Scientist: The surface this antibody Fv covers on its target, a DUF596 domain-containing protein from Gammaproteobacteria, spans two helical stretches and the strand and loop between them. It offers a hydrophobic patch bordered by charged side chains.

The target sequence is: MLLCCRDSEEFKEIVEWSQGLAVDALWLSVCKTFSCEGYNDRKRIFLQVLAELILEGRVFLANGDRLKGDVVEQIAAFDSAWPAEQDTDEALFWITKDGVSWVPGGLVWVYKDGTEVWT

The starting antibody is: VH: QVQLPESGPRLVKPSETLSLTCSVSGESISNDDYSWTWIRQHPGKGLEWIGNIRSDGTTYYSPSLKTRLTISIDTSKNQFYLRLNSATAADTAVYYCARRSSDYDGRPGGYIGMDVWGQGTTVTVSS VL: DIVMTQSPLSLPVTPGEPASISCRSSQSEDSQSLVTFYDWYLQKPGQSPQLLIYLLSRRFSGVPDRFSGSGSGTYFTLKISRVEAEDVGVYYCMQVWKLTYTFGQGTKVEIK

Folding the sequences together gives this model.
Amino acid sequence: MLLCCRDSEEFKEIVEWSQGLAVDALWLSVCKTFSCEGYNDRKRIFLQVLAELILEGRVFLANGDRLKGDVVEQIAAFDSAWPAEQDTDEALFWITKDGVSWVPGGLVWVYKDGTEVWT
Amino acid sequence: QVQLPESGPRLVKPSETLSLTCSVSGESISNDDYSWTWIRQHPGKGLEWIGNIRSDGTTYYSPSLKTRLTISIDTSKNQFYLRLNSATAADTAVYYCARRSSDYDGRPGGYIGMDVWGQGTTVTVSS
Amino acid sequence: DIVMTQSPLSLPVTPGEPASISCRSSQSEDSQSLVTFYDWYLQKPGQSPQLLIYLLSRRFSGVPDRFSGSGSGTYFTLKISRVEAEDVGVYYCMQVWKLTYTFGQGTKVEIK
């Protein structure tokens, strides 16, 4: 899929549509680009895209402050916190159906001039 | 210059606890960009990951050793530790500590791998 | 449990010739293809291991450009374009997946 492949057309499309926006926009961009894939495949693709953005220095994760740990740990935190599909809210990605915020952190976009966009 | 000497008893009797210390010099163990790693190498064999620890005490353990394994850290001494309970002859190995680095060339949240290794210390578990 | 399988396990080489080492993960591409990280390490005779390649293909600082890494899915390759005598030792691939680090069994590179 997108393992270490930042040059794919799908990756470029996802970034173009979600750049500068919050984590839910990134999820929706993955879902739109891979609309024929199952939920678990779209989750996997989302985590791959997120990891690539972090590794390229285009994004970091923050919850008030920059999240601790490296990309291995931060992706594992997303995977561990990710609710079962039946417990997700279709309209509000970051909240379960029970109203519980689950994401480990939000996106901060980093641009070549050093500008940060906190979402 | 960062160095990671390992120390501890070279001979351990079966059923006793294997205990090692890694002393970090040349940098602070409290740096959030690093995690601290134990790896071992059995005689004539390859490398086996044991576990990692961060300065806040967060640990990750090899599933095969998890039930016997404790890794701990003392930031005031700039050291981290390996304890492996109920040692057997199968635990005979060279034990390495290593630094796993996540920040390279100013990129936040990166990954580099185990970029600094200790010299290794041989531990023999013998009855 | 993940197993990393290296091939060959022993690689006698002539200096100046190319060499190639492969590594395959037992991880299923369909069910377990969350983000996976791949490194290569070299252990020269009598020395501790040293990082050679990280993130599949990036050379660590000071590593000569005759070393290159590549791969896709669960299959990864380290290539040495022209082997030098100082390149002898045991090469290990490593995978990080779900916070678990798994080394291959090693490939011993030695001069014929």

How do they fit together?

Colleague: All the structures and effects here come from computational prediction, with nothing measured. HC and LC mark the antibody's heavy and light chains, unprefixed residues belong to the target, and numbering is sequential along each chain.

Val72 lies against HC Tyr111, LC Phe37, LC Val96 and LC Leu99. Beside it, Glu73 takes a hydrogen bond from HC Tyr60 and salt bridges from HC Arg54 and HC Arg100, the latter also pairing with Asp70. HC Gly109 makes a backbone hydrogen bond to Val71. This design is the current lead until a step improves on it.

Scientist: What does HC Tyr60Gln/LC Phe37Lys do?

Colleague: Predicted affinity is far lower. No reliable pose emerges, so the new contacts are unknown. Lysine probably suits Val71 and Val72 poorly, bringing a charge where a ring sat, and glutamine may not reach Glu73 as tyrosine does.

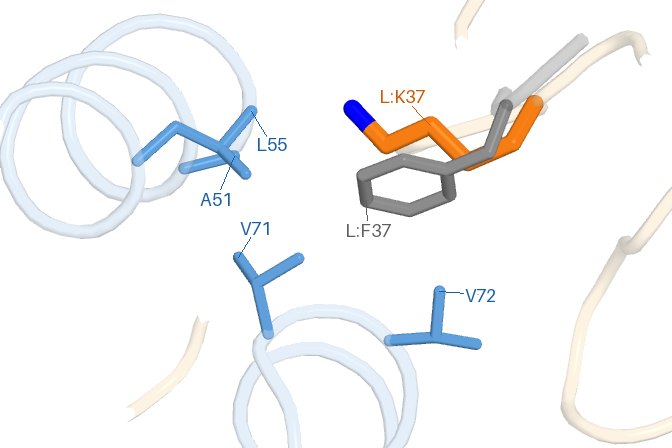
LC Phe37Lys, with the old side chain in gray, the new in orange, and target residues including Val71 and Val72 in blue. Only one of the repeated predictions is pictured each time, with dashes for its possible hydrogen bonds; only those that persist from model to model count as bonds in the text.

Scientist: And HC Arg107Phe/HC Tyr111Glu/LC Asp30Glu?

Colleague: That gives much lower predicted affinity and an uncertain pose. Phenylalanine cannot reproduce the arginine's hydrogen bond to the Leu55 backbone. Glutamate replaces the ring on Val72 with an acid, plausibly unwelcome near Asp70. LC Asp30 has no consistent contact to lose.

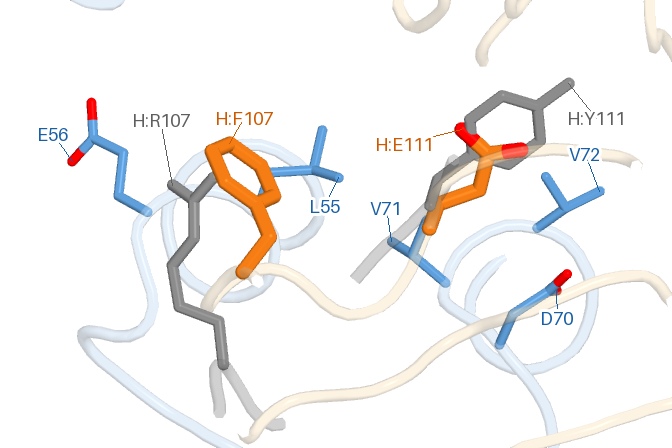
HC Arg107Phe/HC Tyr111Glu with target Leu55, Glu56, Asp70 and Val72.

Scientist: How about HC Arg100Glu/LC Val35Trp/LC Phe37Leu?

Colleague: Predicted affinity falls steeply, and the complex cannot be placed with confidence. Reversing the charge that pairs with Asp70 and Glu73 likely creates repulsion. Tryptophan might also crowd valine's spot on Leu47 and Ile75, while leucine removes the ring from Val71 and Val72.

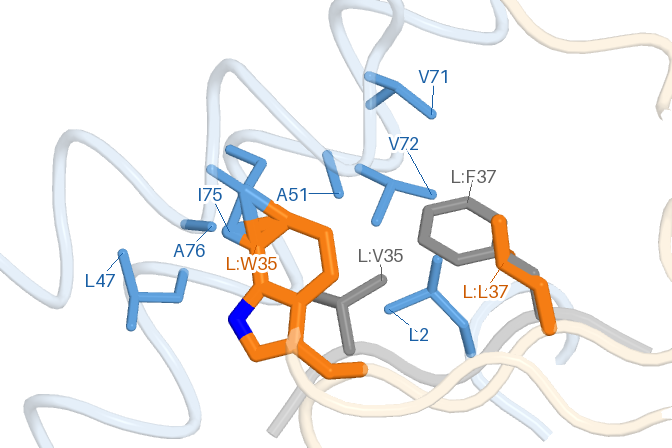
LC Val35Trp/LC Phe37Leu with target Leu47, Val71, Val72 and Ile75.

Scientist: What comes of HC Ile112Leu/LC Ser33Ile/LC Phe37Tyr?

Colleague: Predicted affinity is higher, and all three changes enter the current lead. In CDR-L1, tyrosine keeps Val71 and Val72 and adds Leu55, while isoleucine grazes Gln48. HC Leu112 makes no lasting contact. Elsewhere, HC Asp32 meets Lys68 and LC Leu34 meets Gln48. Broader packing may explain the gain, though no single change can take the credit.

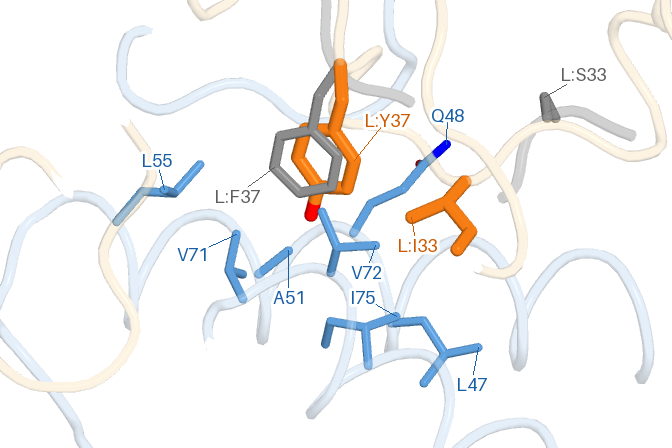
LC Ser33Ile/LC Phe37Tyr with target Gln48, Leu55, Val71 and Val72.

Scientist: From there, what about LC Tyr37Asn/LC Lys98Arg/LC Tyr101Gly?

Colleague: Far lower predicted affinity, without a dependable pose. Small, polar asparagine seems a poor substitute for a ring spanning Leu55, Val71 and Val72. In CDR-L3, LC Lys98 only brushes Asp79 and LC Tyr101 has no regular partner, but glycine could loosen that loop.

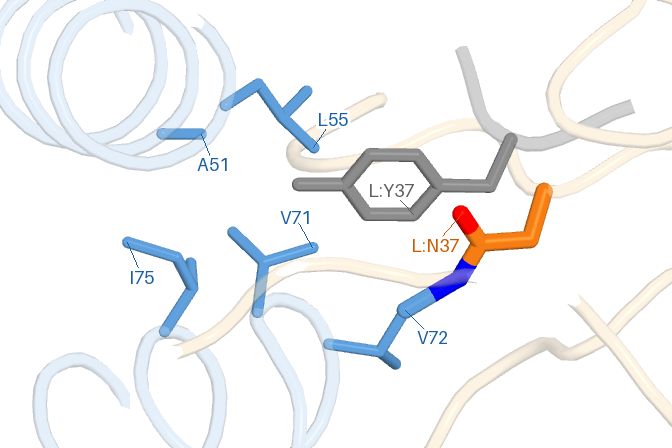
LC Tyr37Asn with target Leu55, Val71 and Val72.

Scientist: What happens in CDR-H3 with HC Arg107His/HC Pro108Ile/HC Gly109Met?

Colleague: Predicted affinity drops sharply. The hydrogen bonds to the Leu55 and Val71 backbones disappear, along with proline's packing against Phe60 and Arg66. The replacements merely skim the target, suggesting that the loop no longer sits snugly.

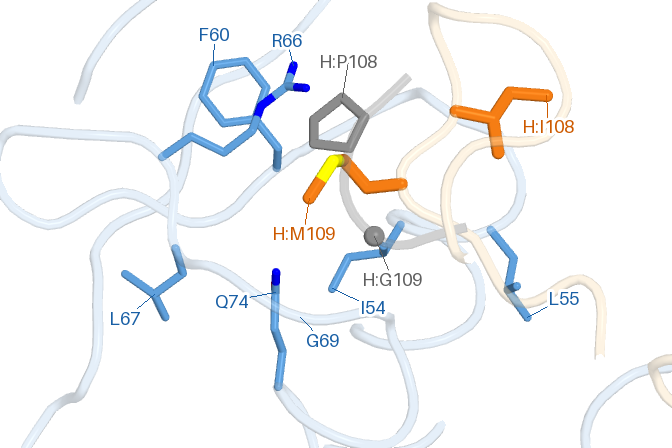
HC Pro108Ile/HC Gly109Met with target Ile54, Phe60, Arg66 and Gly69.

Scientist: And HC Tyr60Phe/LC Tyr101His?

Colleague: The pair leaves predicted affinity much lower. Phenylalanine in CDR-H2 still rests on Glu73 but lacks the hydroxyl that bonds to it. HC Arg54 loses its packing there too, and HC Asp32 its salt bridge to Lys68. The hydroxyl looks important, although LC position 101, without steady contact either way, could act indirectly.

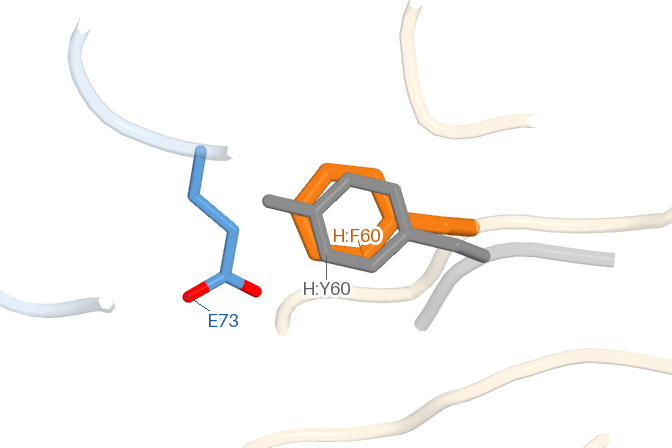
HC Tyr60Phe with target Glu73.

Scientist: Where does HC Asp33Arg/LC Tyr37Phe/LC Arg58Lys land?

Colleague: Predicted affinity is about the same, so the current lead stays. HC Asp33's salt bridge to Arg66 goes, as do the Leu55 contacts of LC Tyr37 and HC Arg107. However, LC Arg58's positive charge near Arg6 also withdraws, which may offset those losses.

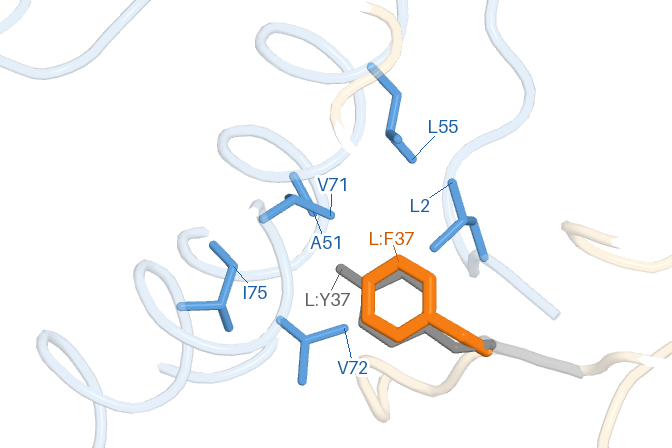
LC Tyr37Phe with target Leu55, Val71 and Val72.

Scientist: What about HC Asp33Tyr/HC Gly110Leu/LC Tyr37Phe?

Colleague: Here predicted affinity is lower. The Arg66 salt bridge and the ring's contact with Leu55 vanish again, and the pose shifts. HC Gly110 lightly touches Leu55, Asp70 and Val71, whereas leucine retains only Leu55, so added bulk may displace the loop.

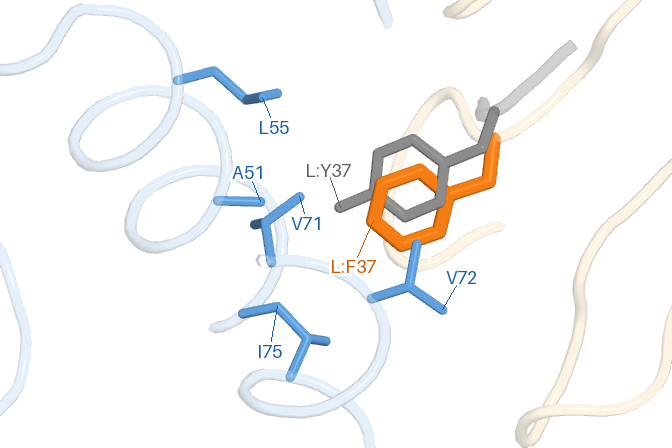
LC Tyr37Phe with target Ala51, Leu55, Val71, Val72 and Ile75.

Scientist: How does HC Arg100Leu/LC Ile33Val/LC Tyr37Asp fare?

Colleague: It has far lower predicted affinity and no trustworthy pose. Leucine cannot keep the salt bridge to Asp70, and aspartate would put a charge against the hydrophobic patch. Either seems costlier than shortening LC Ile33, which hardly reaches Gln48.

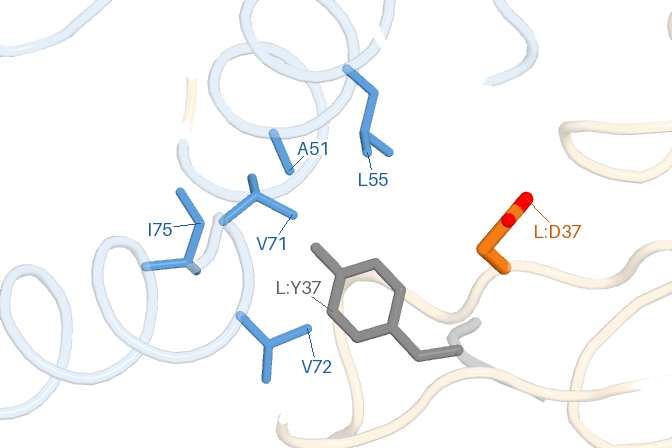
LC Tyr37Asp with target Leu55, Val71 and Val72.

Scientist: And HC Arg54Lys/HC Arg100Gln/LC Tyr37Gly?

Colleague: Predicted affinity is lower by a wide margin. Lysine still pairs with Glu73 but gives up arginine's packing along Lys68 and Gly69. Glutamine loses the Asp70 salt bridge, glycine scarcely touches Val72, and HC Tyr60 leaves Glu73. Polar and hydrophobic contacts suffer together.

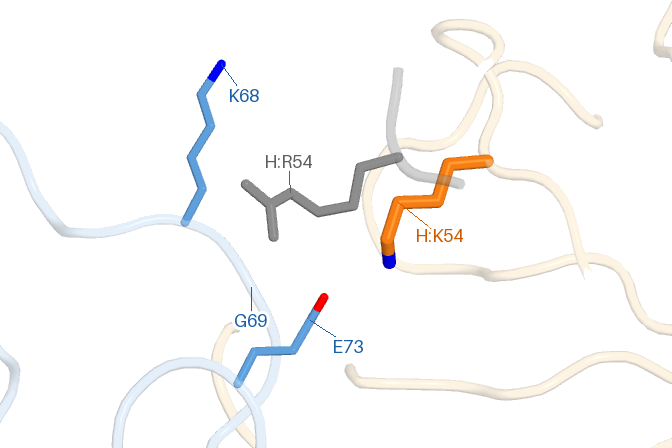
HC Arg54Lys with target Lys68, Gly69 and Glu73.

Scientist: What follows from HC Arg107Met/LC Leu34Ser/LC Tyr37Ile?

Colleague: Predicted affinity is essentially unchanged, and the changes are not kept. Methionine retains Gly57 but loses Leu55 and Glu56, serine gives up Leu2 and Gln48, and isoleucine holds only Val72. The contacts don't explain why this costs so little, though Val72 may be what matters most for LC position 37.

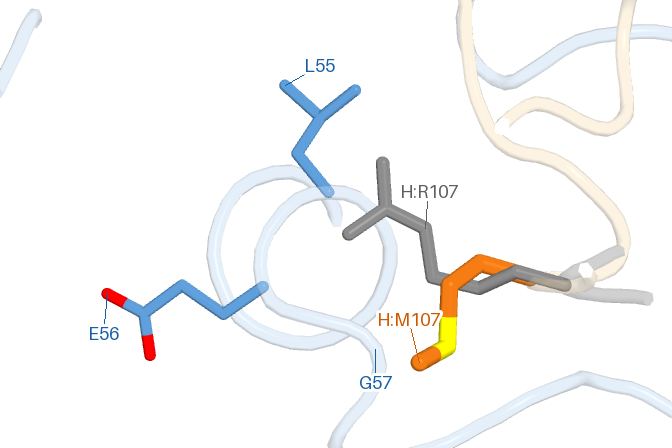
HC Arg107Met with target Leu55, Glu56 and Gly57.

Scientist: Suppose the step is HC Gly109Glu/LC Asp30Ala?

Colleague: Then predicted affinity is lower. Glutamate preserves the Val71 backbone bond and adds Ile54 packing and an Arg66 salt bridge, but HC Pro108 comes off Phe60. Alanine drops a faint contact with Arg44. Perhaps stripping water from the new acid costs more than its salt bridge returns.

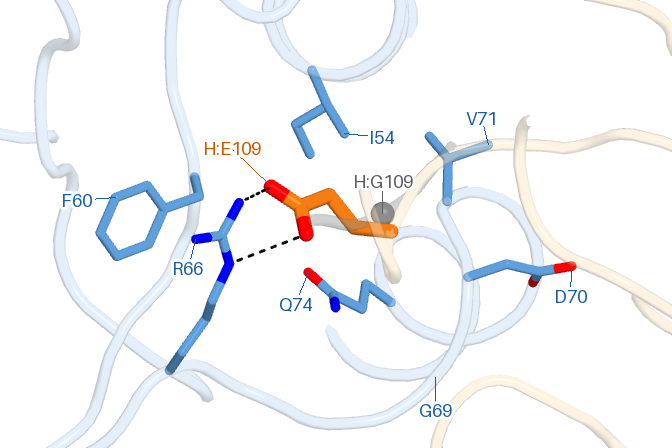
HC Gly109Glu with target Ile54, Phe60, Arg66 and Val71.

Scientist: What does HC Tyr60His/HC Gly109Met/LC Leu99Val give?

Colleague: Lower predicted affinity. Histidine touches Glu73 without the hydrogen bond, and the shorter valine no longer reaches Ala76. Methionine keeps the Val71 bond and lies against Arg66, but HC Pro108 loses that residue, so one contact may simply replace another.

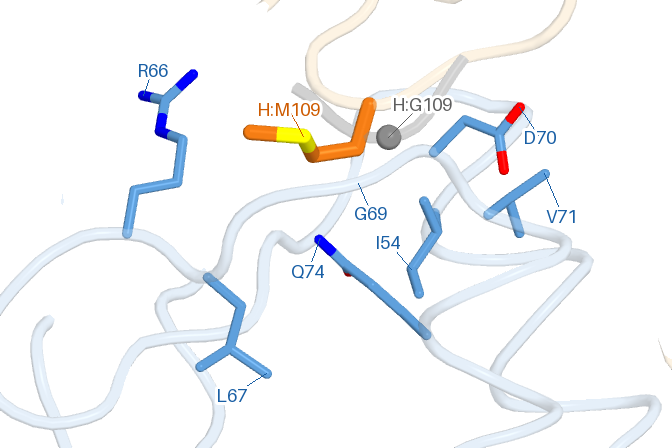
HC Gly109Met with target Arg66 and Val71.

Scientist: And HC Gly109Asn/HC Gly113Ser/LC Thr36Asp?

Colleague: Predicted affinity comes out higher, making this the current lead. Asparagine keeps the Val71 bond and adds hydrogen bonds to Arg66 and the backbones of Leu67 and Gly69. Its neutral amide both donates and accepts, which plausibly suits this loop better than glutamate or methionine. HC Ser113 has no steady partner and LC Asp36 just brushes Cys4, though either could contribute. HC Leu112 also gains Asp70 and LC Ile33 gains Leu47, while some packing, including HC Pro108 on Phe60, is lost.

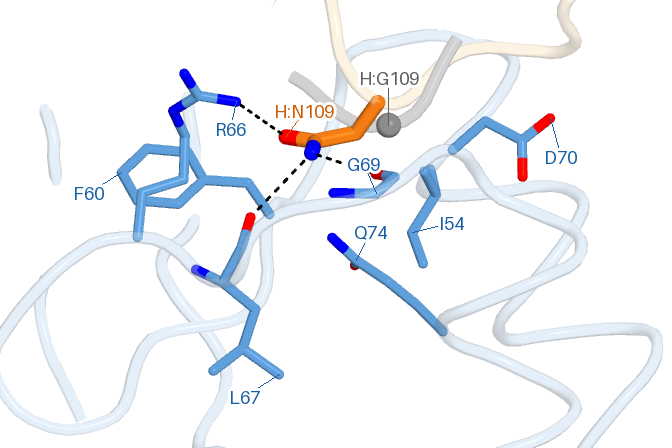
HC Gly109Asn with target Arg66, Leu67 and Gly69.

Scientist: How about HC Arg54Lys/HC Tyr60Pro/LC Asp30Phe?

Colleague: That step lowers predicted affinity. Lysine bridges to Asp70 and Glu73, and the phenylalanine backbone bonds to Arg44. Those gains are apparently outweighed, as proline abandons Glu73, lysine misses Lys68 and Gly69, and LC Ile33 slips off Leu47.

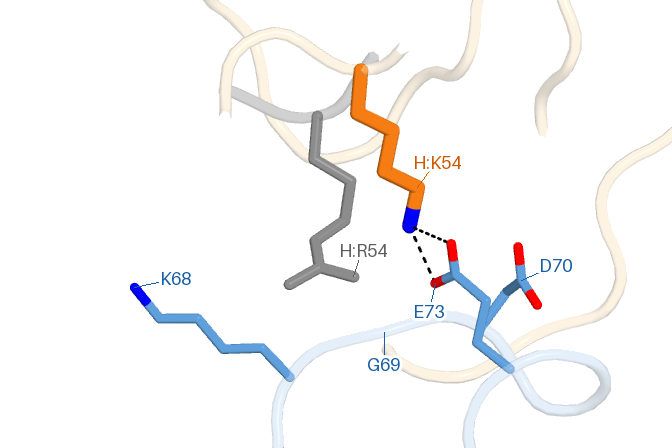
HC Arg54Lys with target Lys68, Gly69, Asp70 and Glu73.

Scientist: What is the effect of LC Leu34Gly/LC Trp97His?

Colleague: Predicted affinity is higher, and both changes are kept. Neither old residue has a persistent contact in the current lead. Glycine now lightly meets Leu47, Gln48, Ala51 and Ile75, and neighboring LC Val35 gains Glu52, while histidine finds no steady partner. Removing a side chain may let CDR-L1 settle against the helices, but the two changes cannot be separated.

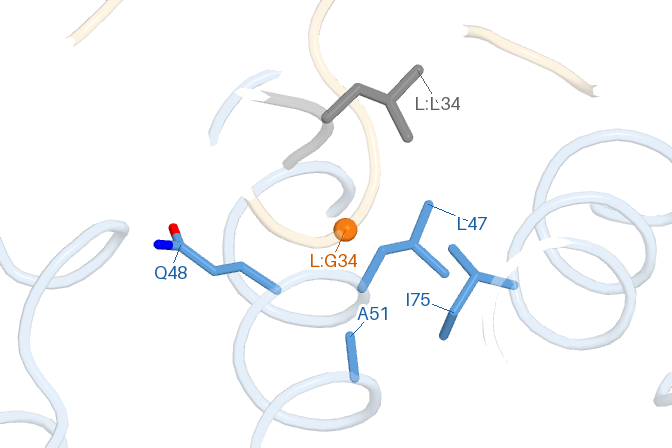
LC Leu34Gly, with the old binder overlaid on the new pose, beside target Leu47, Gln48, Ala51 and Ile75.

Scientist: Which design is best overall?

Colleague: That one, with far higher predicted affinity than the start and a confidently modelled interface. It carries HC Gly109Asn/HC Ile112Leu/HC Gly113Ser and LC Ser33Ile/LC Leu34Gly/LC Thr36Asp/LC Phe37Tyr/LC Trp97His.

Its sequence is: VH: QVQLPESGPRLVKPSETLSLTCSVSGESISNDDYSWTWIRQHPGKGLEWIGNIRSDGTTYYSPSLKTRLTISIDTSKNQFYLRLNSATAADTAVYYCARRSSDYDGRPNGYLSMDVWGQGTTVTVSS VL: DIVMTQSPLSLPVTPGEPASISCRSSQSEDSQIGVDYYDWYLQKPGQSPQLLIYLLSRRFSGVPDRFSGSGSGTYFTLKISRVEAEDVGVYYCMQVHKLTYTFGQGTKVEIK

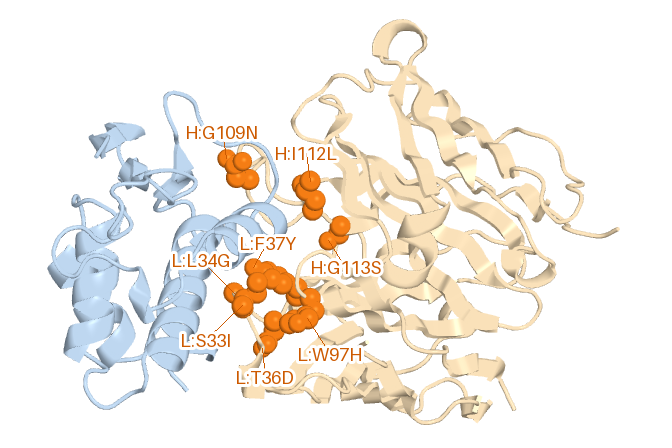
The final complex, with the target pale blue, the binder pale orange, and side chains that differ from the start as orange spheres.

Scientist: So what does this target want from a binder?

Colleague: Since every step bundles changes, individual preferences are inferred. The predictions favor hydrophobic cover over Val71 and Val72, supplied by HC Tyr111, LC Val96, LC Leu99 and LC Tyr37. At that last position, phenylalanine and isoleucine are tolerated in some combinations.

For the acidic Asp70 and Glu73, they favor arginines at HC positions 54 and 100 and the hydroxyl of HC Tyr60. Along the loop from Arg66 to Gly69, they favor the compact amide of HC Asn109, with glycine beside it at HC position 110. Against the helices, they favor hydrophobic LC Ile33 next to tiny LC Gly34.

They disfavor designs that put charged, small polar or glycine residues at LC position 37, place an acid at HC position 109 or 111, remove the positive charge at HC position 100, or give up HC Tyr60's hydrogen bond to Glu73.